A tryptophan projects from a helix of the target, a DUF4442 domain-containing protein from Lunatimonas, with leucines and lysines around it. This helix, together with a nearby patch of methionine and leucine side chains, forms the site addressed by a 118-residue nanobody. All structures and effects described here are computed, and none has been checked by experiment.

Target sequence: MTTKSKLMNPIQEKFARNMMNPLKFRWFLLTKLPSVLFWGVKVNRLDQSYCELSLPYRWSTKNPFRSIYFAALSGTAELASGILCMLHLTGTGSFSMLVTGFEANFYKKATGTTRFICKDGDKLRAMLNTLKEPGQTATFIMEVVGLNAEGNSIGAFKLTWSFKKKG

Starting nanobody: QVQLQESGGGLVQAGGSLRLSCAASGTISSILGMGWYRQAPGKERELVAGITSRGITIYADSVKSRFTISRDNAKNTVYLQMNSLKPEDTAVYYCAATGRDAFAPPYWGQGTQVTVSS

Predicted complex (target, then binder):
């Protein structure tokens, strides 16, 4: 079947391996996004289509009601979509990216390790391919679901990302 | 542009110690953190230790408690103190600097050979 090399270039493949390497991911967080490191976020799976992060219930993520603080949930959801954005932008030229919208609905308390899944990588790639000339911009809504250990949704998130082709 | 110059490598007996140095020059204000990577023949380059501009450190499990990374901010130099060296630590050690651009690769030094004989 069409190989992984046709789905990601070598730079993107290395980015995915680095993010899935626990020490390198923690180094990325410590240097680029230290708040998330403080929460203990881990990358469970990353490929061109799919990103799954985990967020533990622990001292640094708790709220006063024995569940995970909504900002940690929200930041982890944002990162799940953001890592897919970074994967698709690395090695493709100059782009900027910025979250410009955020919507969340919370359905259940998150009382344990929570998984955050974004599956929009292929749609994202297709959208990014339409930006060909410097100065072109677009927005794209990415959906993230938060799941508890039992597989039940604790929340659903929509992240609006803005992209600009720089050169 | 950032330039990195490593020094301090060499040949040492198992159980011995070495101290590596990495001096950074150029656009220093763009550096968020510096670290040491190593690459043994036939293996991928692995992160060994890192230190941020504010002194926060991380270590690979294989070197924890034996290696210490430190930073002299005034000299823009990082050091890797390597104690209780093992033959498995034999590799080319590279200094790297991480910049502010989320998409740019790290800046790399030329590497310094560390050989630990049994």
């Amino acid at each position: 079947m069409t190989t992984k090399s046709k789905l990601m270039n070598p730079i993107q493949e290395k980015f995915a391996r680095n993010m899935m390497n626990p020490l390198k991911f923690r180094w990325f967080l410590l240097t680029k996004l230290p708040s998330v490191l403080f929460w203990g976020v881990k990358v469970n799976r990353l490929d061109q289509s799919y990103c799954e992060l985990s967020l533990p219930y622990r001292w640094s993520t708790k709220n006063p009601f024995r569940s995970i603080y909504f900002a940690a949930l929200s930041g982890t959801a944002e990162l799940a979509s953001g890592i897919l954005c970074m994967l698709h932008l690395t090695g493709t030229g100059s782009f900027s990216m910025l979250v410009t919208g955020f919507e969340a609905n919370f359905y259940k308390k998150a009382t344990g390790t929570t998984r955050f899944i974004c599956k929009d990588g292929d749609k994202l790639r297709a959208m990014l391919n339409t930006l060909k000339e410097p100065g072109q911009t677009a927005t794209f809504i990415m959906e993230v679901v938060g799941l508890n250990a039992e597989g039940n949704s604790i929340g659903a998130f929509k992240l609006t990302w803005s992209f600009k082709k720089k050169g | 542009q950032v330039q990195l110059q490593e020094s301090g490598g060499g040949l040492v007996q198992a159980g011995g110690s070495l101290r590596l140095s990495c001096a950074a020059s150029g656009t220093i204000s763009s550096i968020l953190g510096m670290g040491w990577y190593r690459q043994a023949p036939g293996k991928e380059r692995e992160l060994v230790a890192g230190i941020t501009s504010r002194g926060i450190t991380i270590y690979a499990d294989s070197v924890k408690s034996r290696f210490t990374i430190s930073r002299d901010n005034a000299k823009n130099t990082v050091y890797l103190q390597m104690n209780s060296l093992k033959p498995e630590d034999t590799a080319v050690y590279y200094c790297a600097a991480t910049g502010r651009d989320a998409f740019a690769p790290p800046y790399w030094g030329q590497g310094t050979q560390v050989t630990v004989s049994s």

Numbering is sequential along each chain and follows no antibody scheme. In the starting model, the nanobody's CDR2 and framework L47 lie against the target helix bearing W27, while CDR1 and CDR3 meet target K32. CDR3 also reaches the hydrophobic patch. Each mutant is compared with the parent sequence, the best design up to that point.

## Mutant 1: I58L and A102I

In CDR2, I58 rests against target L23 and W27, while A102 in CDR3 only grazes target K32 and M86. With both replaced, the nanobody is predicted to bind better, and this becomes the parent sequence. L58 adds contacts with target R26 and L30, and I102 packs against M86, although binder D101 loses its backbone hydrogen bond to K32. Broader nonpolar contact probably explains the gain, but either substitution could supply it.

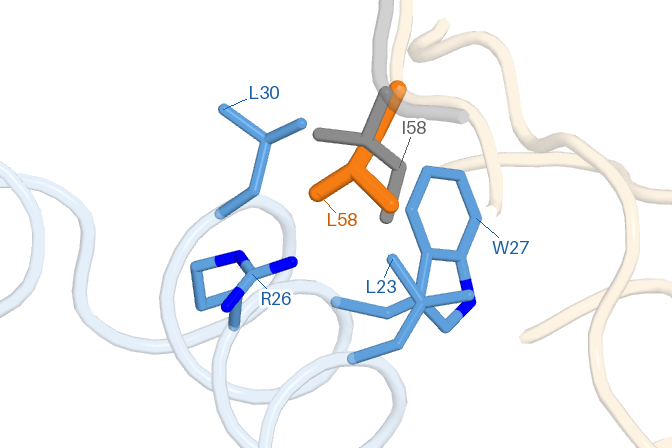
I58L beside target L23, R26, W27 and L30, with the old side chain gray, the new one orange and target residues blue. In every panel, a dashed line is a polar contact in that particular model; only those that persist from model to model count as bonds in the text.

## Mutant 2: M34I and I56R

M34 in CDR1 brushes target W27, and I56 in CDR2 lies against target L30. Computed binding goes up, and both substitutions are carried forward. I34 remains at the margin of W27, and R56 still packs against L30, presumably through its aliphatic stem. These contacts do not explain the improvement.

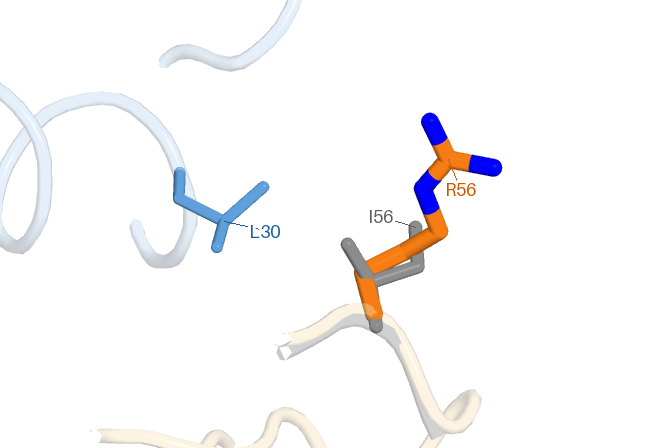
I56R beside target L30.

## Mutant 3: G50Y

G50 in CDR2 makes only slight contact with target W27. Tyrosine here is predicted to impair binding severely, and the parent sequence stands. The mutant has no reliably modelled pose. The likely cause is crowding, since glycine leaves room for the target tryptophan that a second aromatic ring would fill.

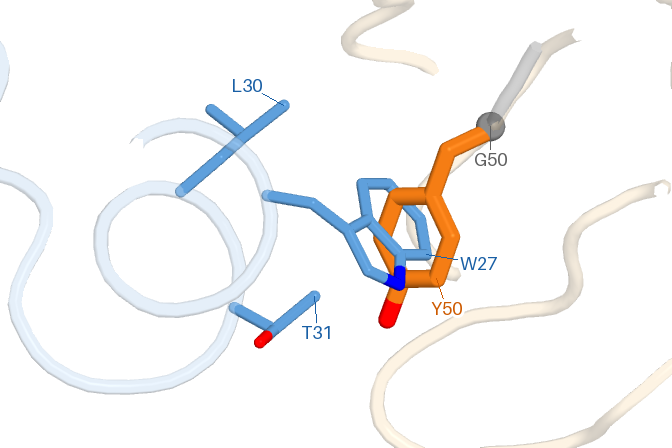
G50Y overlaid on the parent's pose, with target W27, L30 and T31.

## Mutant 4: I102K and A104P

Within CDR3, I102 packs against target M86, whereas A104 has no lasting contact. The mutant is predicted to bind worse and is set aside. K102 only skims target K32, P104 stays clear of the target, and binder L32 and T98 lose their packing against target T31. Lysine may be unwelcome beside another positive charge, though proline could also distort the loop.

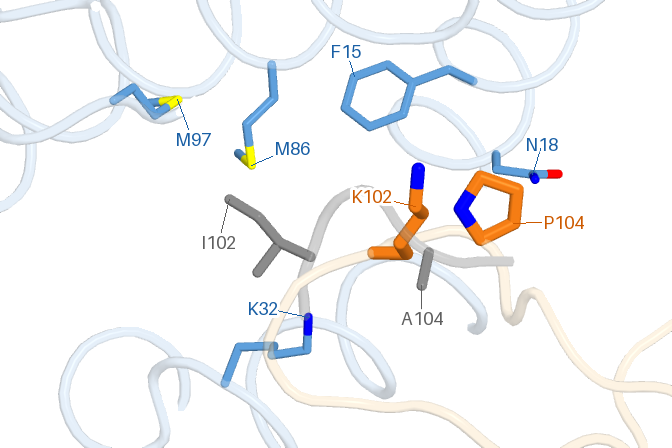
I102K and A104P with target F15, N18, K32, M86 and M97.

## Mutant 5: G33L and T57I

G33 in CDR1 lightly touches target W27 and T31, and T57 in CDR2 grazes target L30. Computed binding falls sharply, so neither substitution is kept. No dependable pose emerges. Leucine may need more space than exists between CDR1 and the helix, but a contribution from I57 cannot be excluded.

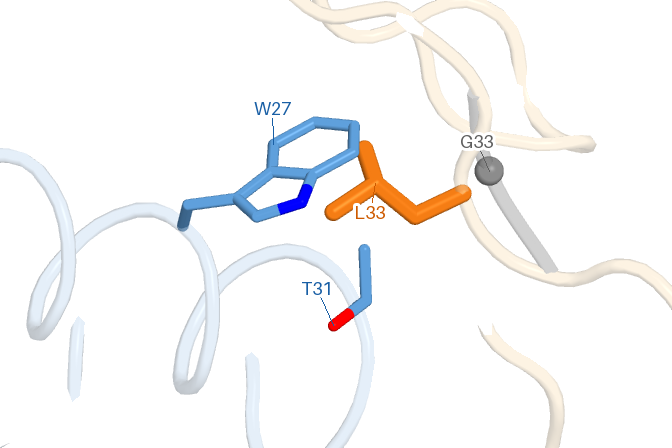
G33L overlaid on the parent's pose, with target W27 and T31.

## Mutant 6: I34V and Y59R

Binder I34 lies at the edge of target W27, and Y59 in CDR2 at the edge of target L23. Predicted binding is essentially unchanged, and the parent sequence is retained. V34 and R59 make the same faint contacts, while binder L32 slips off target T31. Both positions seem peripheral enough to accept these side chains.

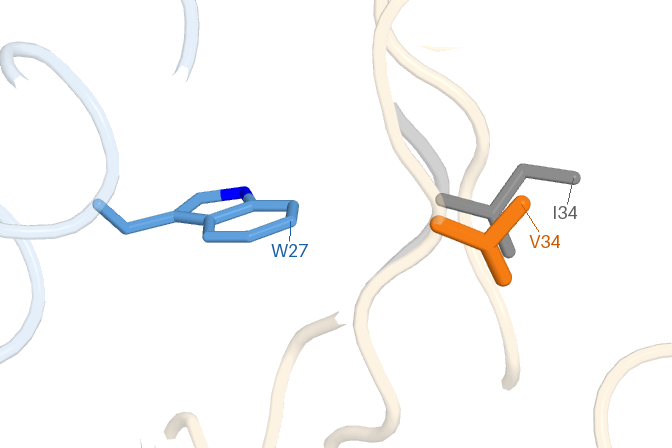
I34V beside target W27.

## Mutant 7: F103L

F103 in CDR3 sits against the hydrophobic patch of target M86, L89 and M97. Leucine is predicted to improve binding, and the mutant becomes the parent sequence. L103 keeps the same partners, although binder L32 loses contact with target T31. The gain belongs to this substitution alone and may reflect shape, with a smaller, branched side chain fitting more easily than a flat ring.

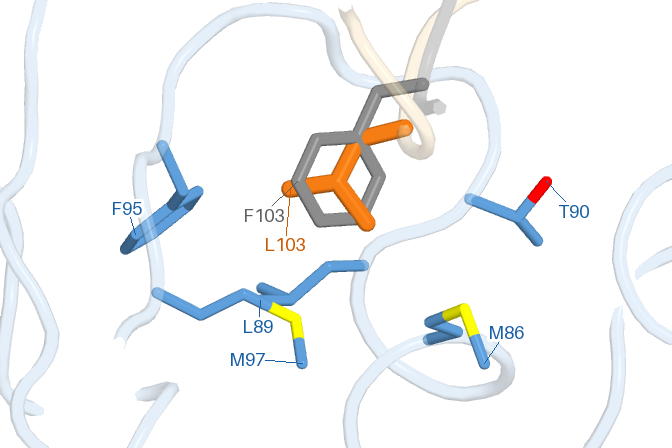
F103L among target M86, L89, T90, F95 and M97.

## Mutant 8: I102Y and L103F

Binder I102 now packs against target K32, M86 and M97, and L103 against M86, L89 and M97. With both made aromatic, computed binding goes down, and the mutant is dropped. F103 keeps its partners, but Y102 retains only K32. Binder T98 loses its packing on target T31 and K32 and its hydrogen bond to K32, while binder L32 regains T31. Reversing F103L could account for the decline, leaving the tyrosine's share uncertain.

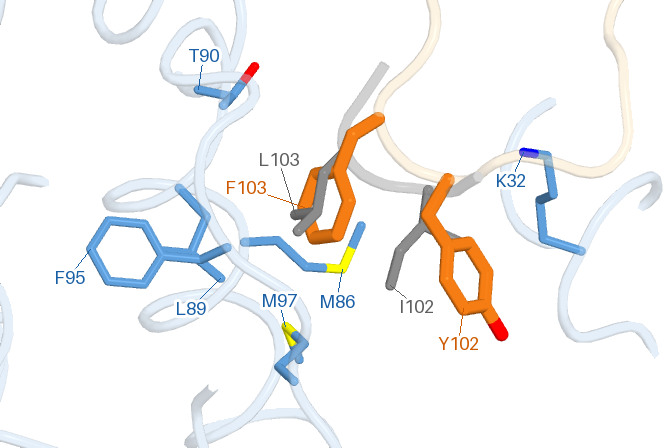
I102Y and L103F with target K32, M86, L89, T90, F95 and M97.

## Mutant 9: G33S and R56T

Binder G33 grazes target W27 and T31, and R56 rests on target L30. This pair is predicted to bind much worse and is not adopted. S33 now packs against W27 and T31, and T56 keeps L30. However, binder L32 loses target K32, and T98 loses its T31 contact and K32 hydrogen bond. Even a small side chain at 33 may push the helix away from neighbouring binder residues.

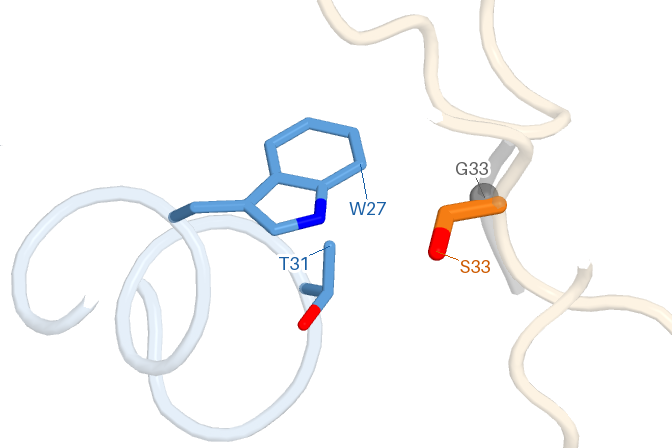
G33S beside target W27 and T31.

## Mutant 10: G99P

The backbone of G99 in CDR3 forms a hydrogen bond with target K32. Proline leaves computed binding about level, and the parent sequence stays. P99 preserves that bond. Binder T98 trades its contacts with target T31 and K32 for a hydrogen bond to W27, and binder L32 recovers T31, so gains may offset losses.

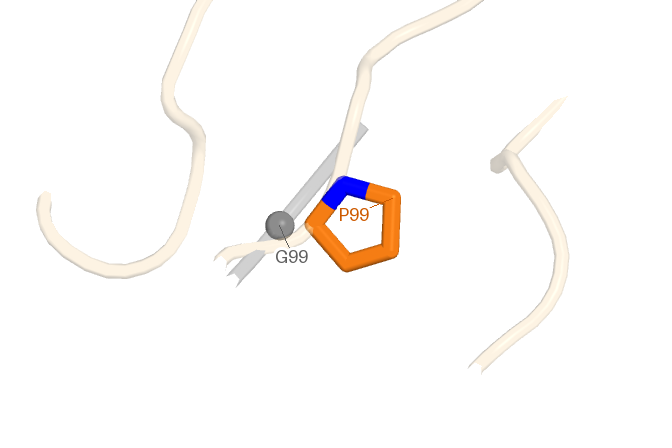
G99P, with no target residue near enough to be drawn.

## Mutant 11: T98V and L103F

T98 in CDR3 packs against target T31 and K32 and hydrogen-bonds to the latter, while L103 occupies the hydrophobic patch. The substitutions are predicted to impair binding greatly and are discarded. V98 only brushes target W27, T31 and K32, binder T52 loses W27, and F103 keeps the patch contacts. Valine resembles threonine without the hydroxyl, whose loss probably adds to the cost of restoring phenylalanine.

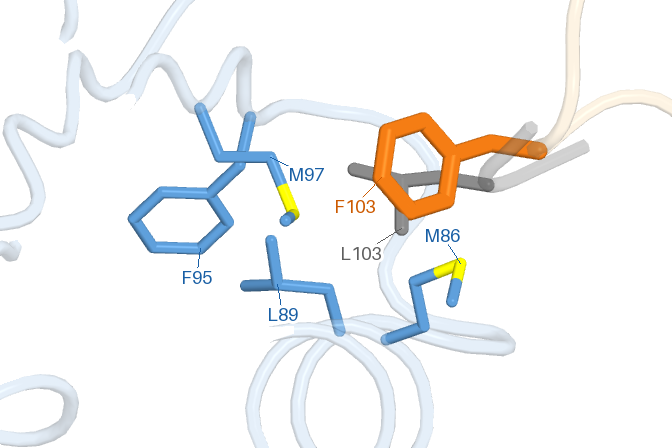
L103F among target M86, L89, F95 and M97.

## Mutant 12: R56I and I102A

Binder R56 contacts target L30, and I102 contacts target K32, M86 and M97. Returning both to their starting identities makes little difference to predicted binding, and the parent sequence is kept. I56 still packs against L30, while A102 merely skims K32 and M86. Unless their effects cancel, neither the charge at 56 nor the bulk at 102 matters much.

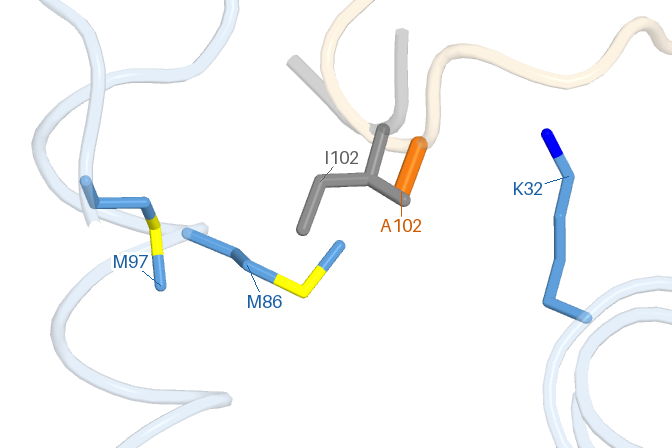
I102A with target K32, M86 and M97.

## Mutant 13: I34S and L103V

Binder I34 brushes target W27, and L103 meets target M86, L89 and M97. The mutant is predicted to bind worse and goes no further. S34 still grazes W27, V103 no longer reaches M97, and binder T98 loses packing against target K32. Valine may be too short for the patch, although serine could also weaken the nonpolar support beneath CDR1.

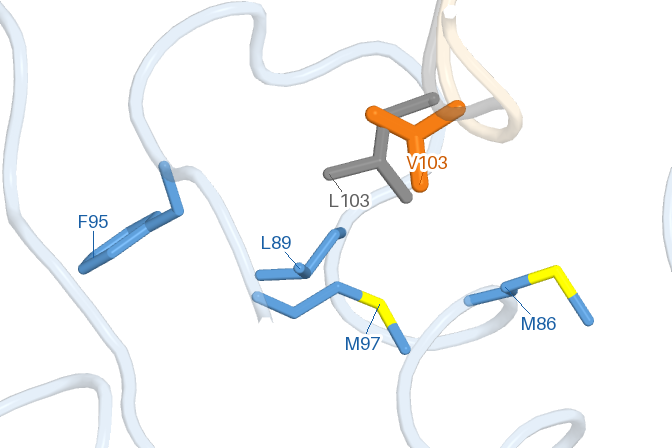
L103V among target M86, L89, F95 and M97.

## Mutant 14: G33W and I51F

Binder G33 lies at the margin of target W27 and T31, and I51 in CDR2 barely reaches W27. Computed binding drops steeply, leaving the parent sequence in place. The complex cannot be modelled with confidence. Tryptophan probably collides with the helix, and phenylalanine may separately disturb CDR2.

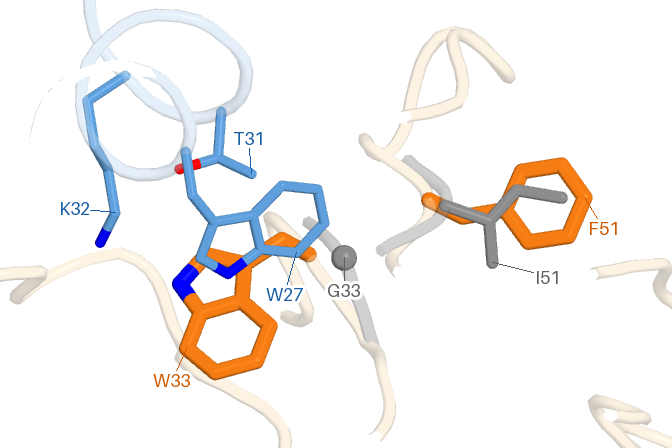
G33W and I51F overlaid on the parent's pose, with target W27, T31 and K32.

## Mutant 15: G33S and T57N

Binder G33 has slight contact with target W27 and T31, as T57 does with target L30. The mutant is predicted to bind far worse and is rejected. S33 packs against W27 and T31, and N57 stays peripheral, but binder T98 loses its hold on target T31 and K32. A similar disruption in mutant 9 points to the shared serine, though it is never tested alone.

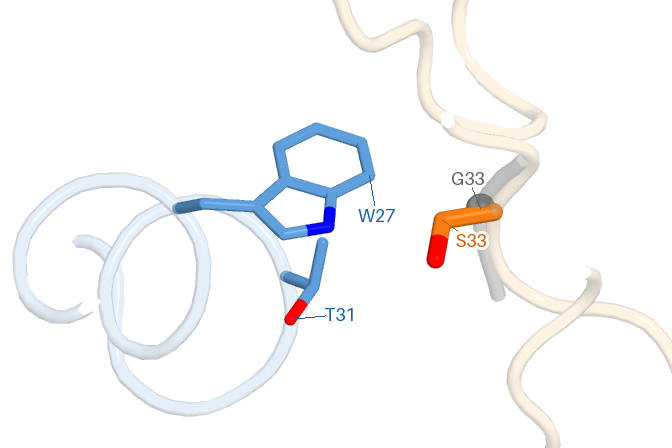
G33S with target W27 and T31.

## Mutant 16: Y59Q and I102E

Binder Y59 skims target L23, and I102 packs against target K32, M86 and M97. Computed binding goes down heavily, and the parent sequence remains. Q59 stays marginal, E102 keeps only M86, and binder T98 loses its T31 contact and K32 hydrogen bond. Glutamate forms no salt bridge with K32, so it may place an unpaired charge against nonpolar surface. The role of Q59 is unresolved.

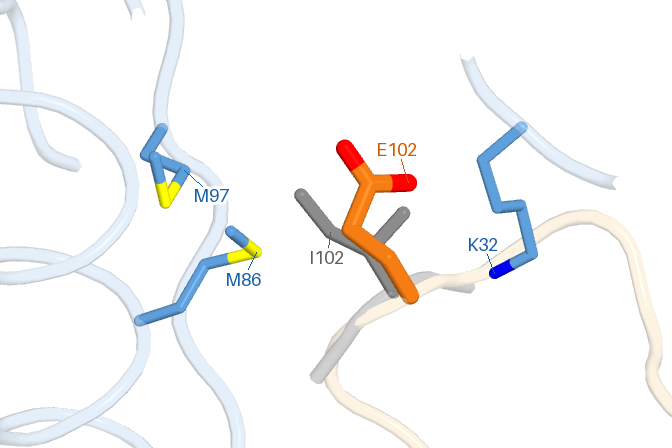
I102E with target K32, M86 and M97.

## Mutant 17: G33A and L103R

Binder G33 grazes target W27 and T31, while L103 sits in the hydrophobic patch. Together the substitutions are predicted to impair binding severely, and neither is retained. No trustworthy pose is found. Alanine may crowd the helix, and arginine brings charge to a nonpolar surface, so either could be responsible.

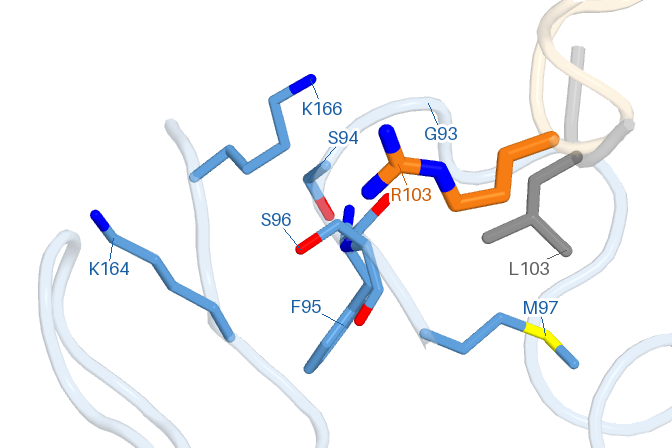
L103R overlaid on the parent's pose, with target G93, S94, F95, S96, M97, K164 and K166.

## Mutant 18: L58N and Y59H

Binder L58 packs against target L23, R26 and L30, and Y59 lightly touches L23. The mutant is predicted to bind much worse, so the parent sequence holds. Its placement on the target is uncertain. Polar asparagine is probably a poor partner for the target leucines, though H59 may contribute.

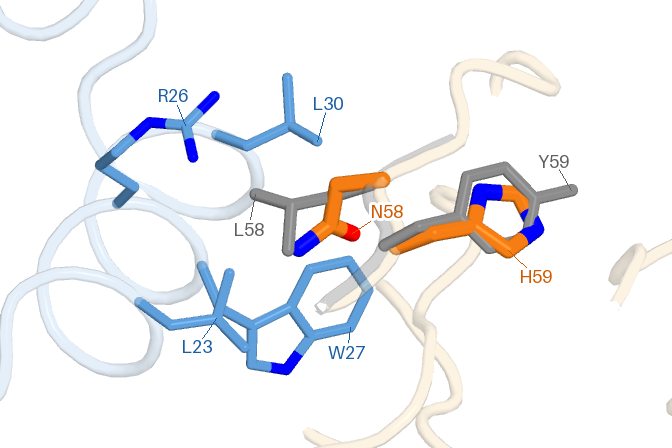
L58N and Y59H overlaid on the parent's pose, with target L23, R26, W27 and L30.

## The resulting interface

The best design is mutant 7, carrying M34I, I56R, I58L, A102I and F103L. It has a confidently modelled interface and is predicted to bind far better than the starting nanobody.

Final sequence: QVQLQESGGGLVQAGGSLRLSCAASGTISSILGIGWYRQAPGKERELVAGITSRGRTLYADSVKSRFTISRDNAKNTVYLQMNSLKPEDTAVYYCAATGRDILAPPYWGQGTQVTVSS

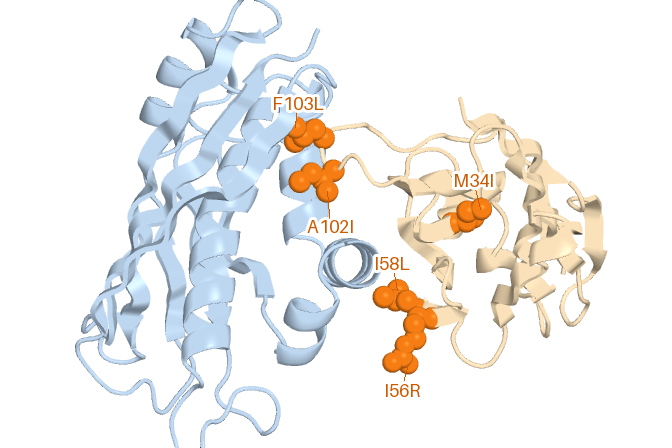
The final complex, with the target pale blue, the nanobody pale orange and side chains that differ from the start as orange spheres.

The predictions favor a binder that covers the nonpolar face of the target helix while leaving room for W27. Binder L47, T52 and L58 provide much of this cover, and glycines at 33 and 50 appear to supply the clearance. Every mutant with a side chain at either position is predicted to bind far worse, although only G50Y is tested alone.

Target K32 is held by binder T98, whose hydroxyl seems worth keeping, and by the backbone at 99, where glycine or proline serves. The untested framework residues E44 and R45 add a salt bridge to target R17 and a backbone hydrogen bond to target K24.

Against target M86, L89 and M97, the predictions favor leucine at 103 over phenylalanine and, less certainly, valine. Isoleucine or alanine suits 102, and positions 34, 56 and 59 allow some variation. The features to avoid, on this computed evidence, are added bulk facing W27, a polar residue at 58, and charged or aromatic side chains at 102 and 103.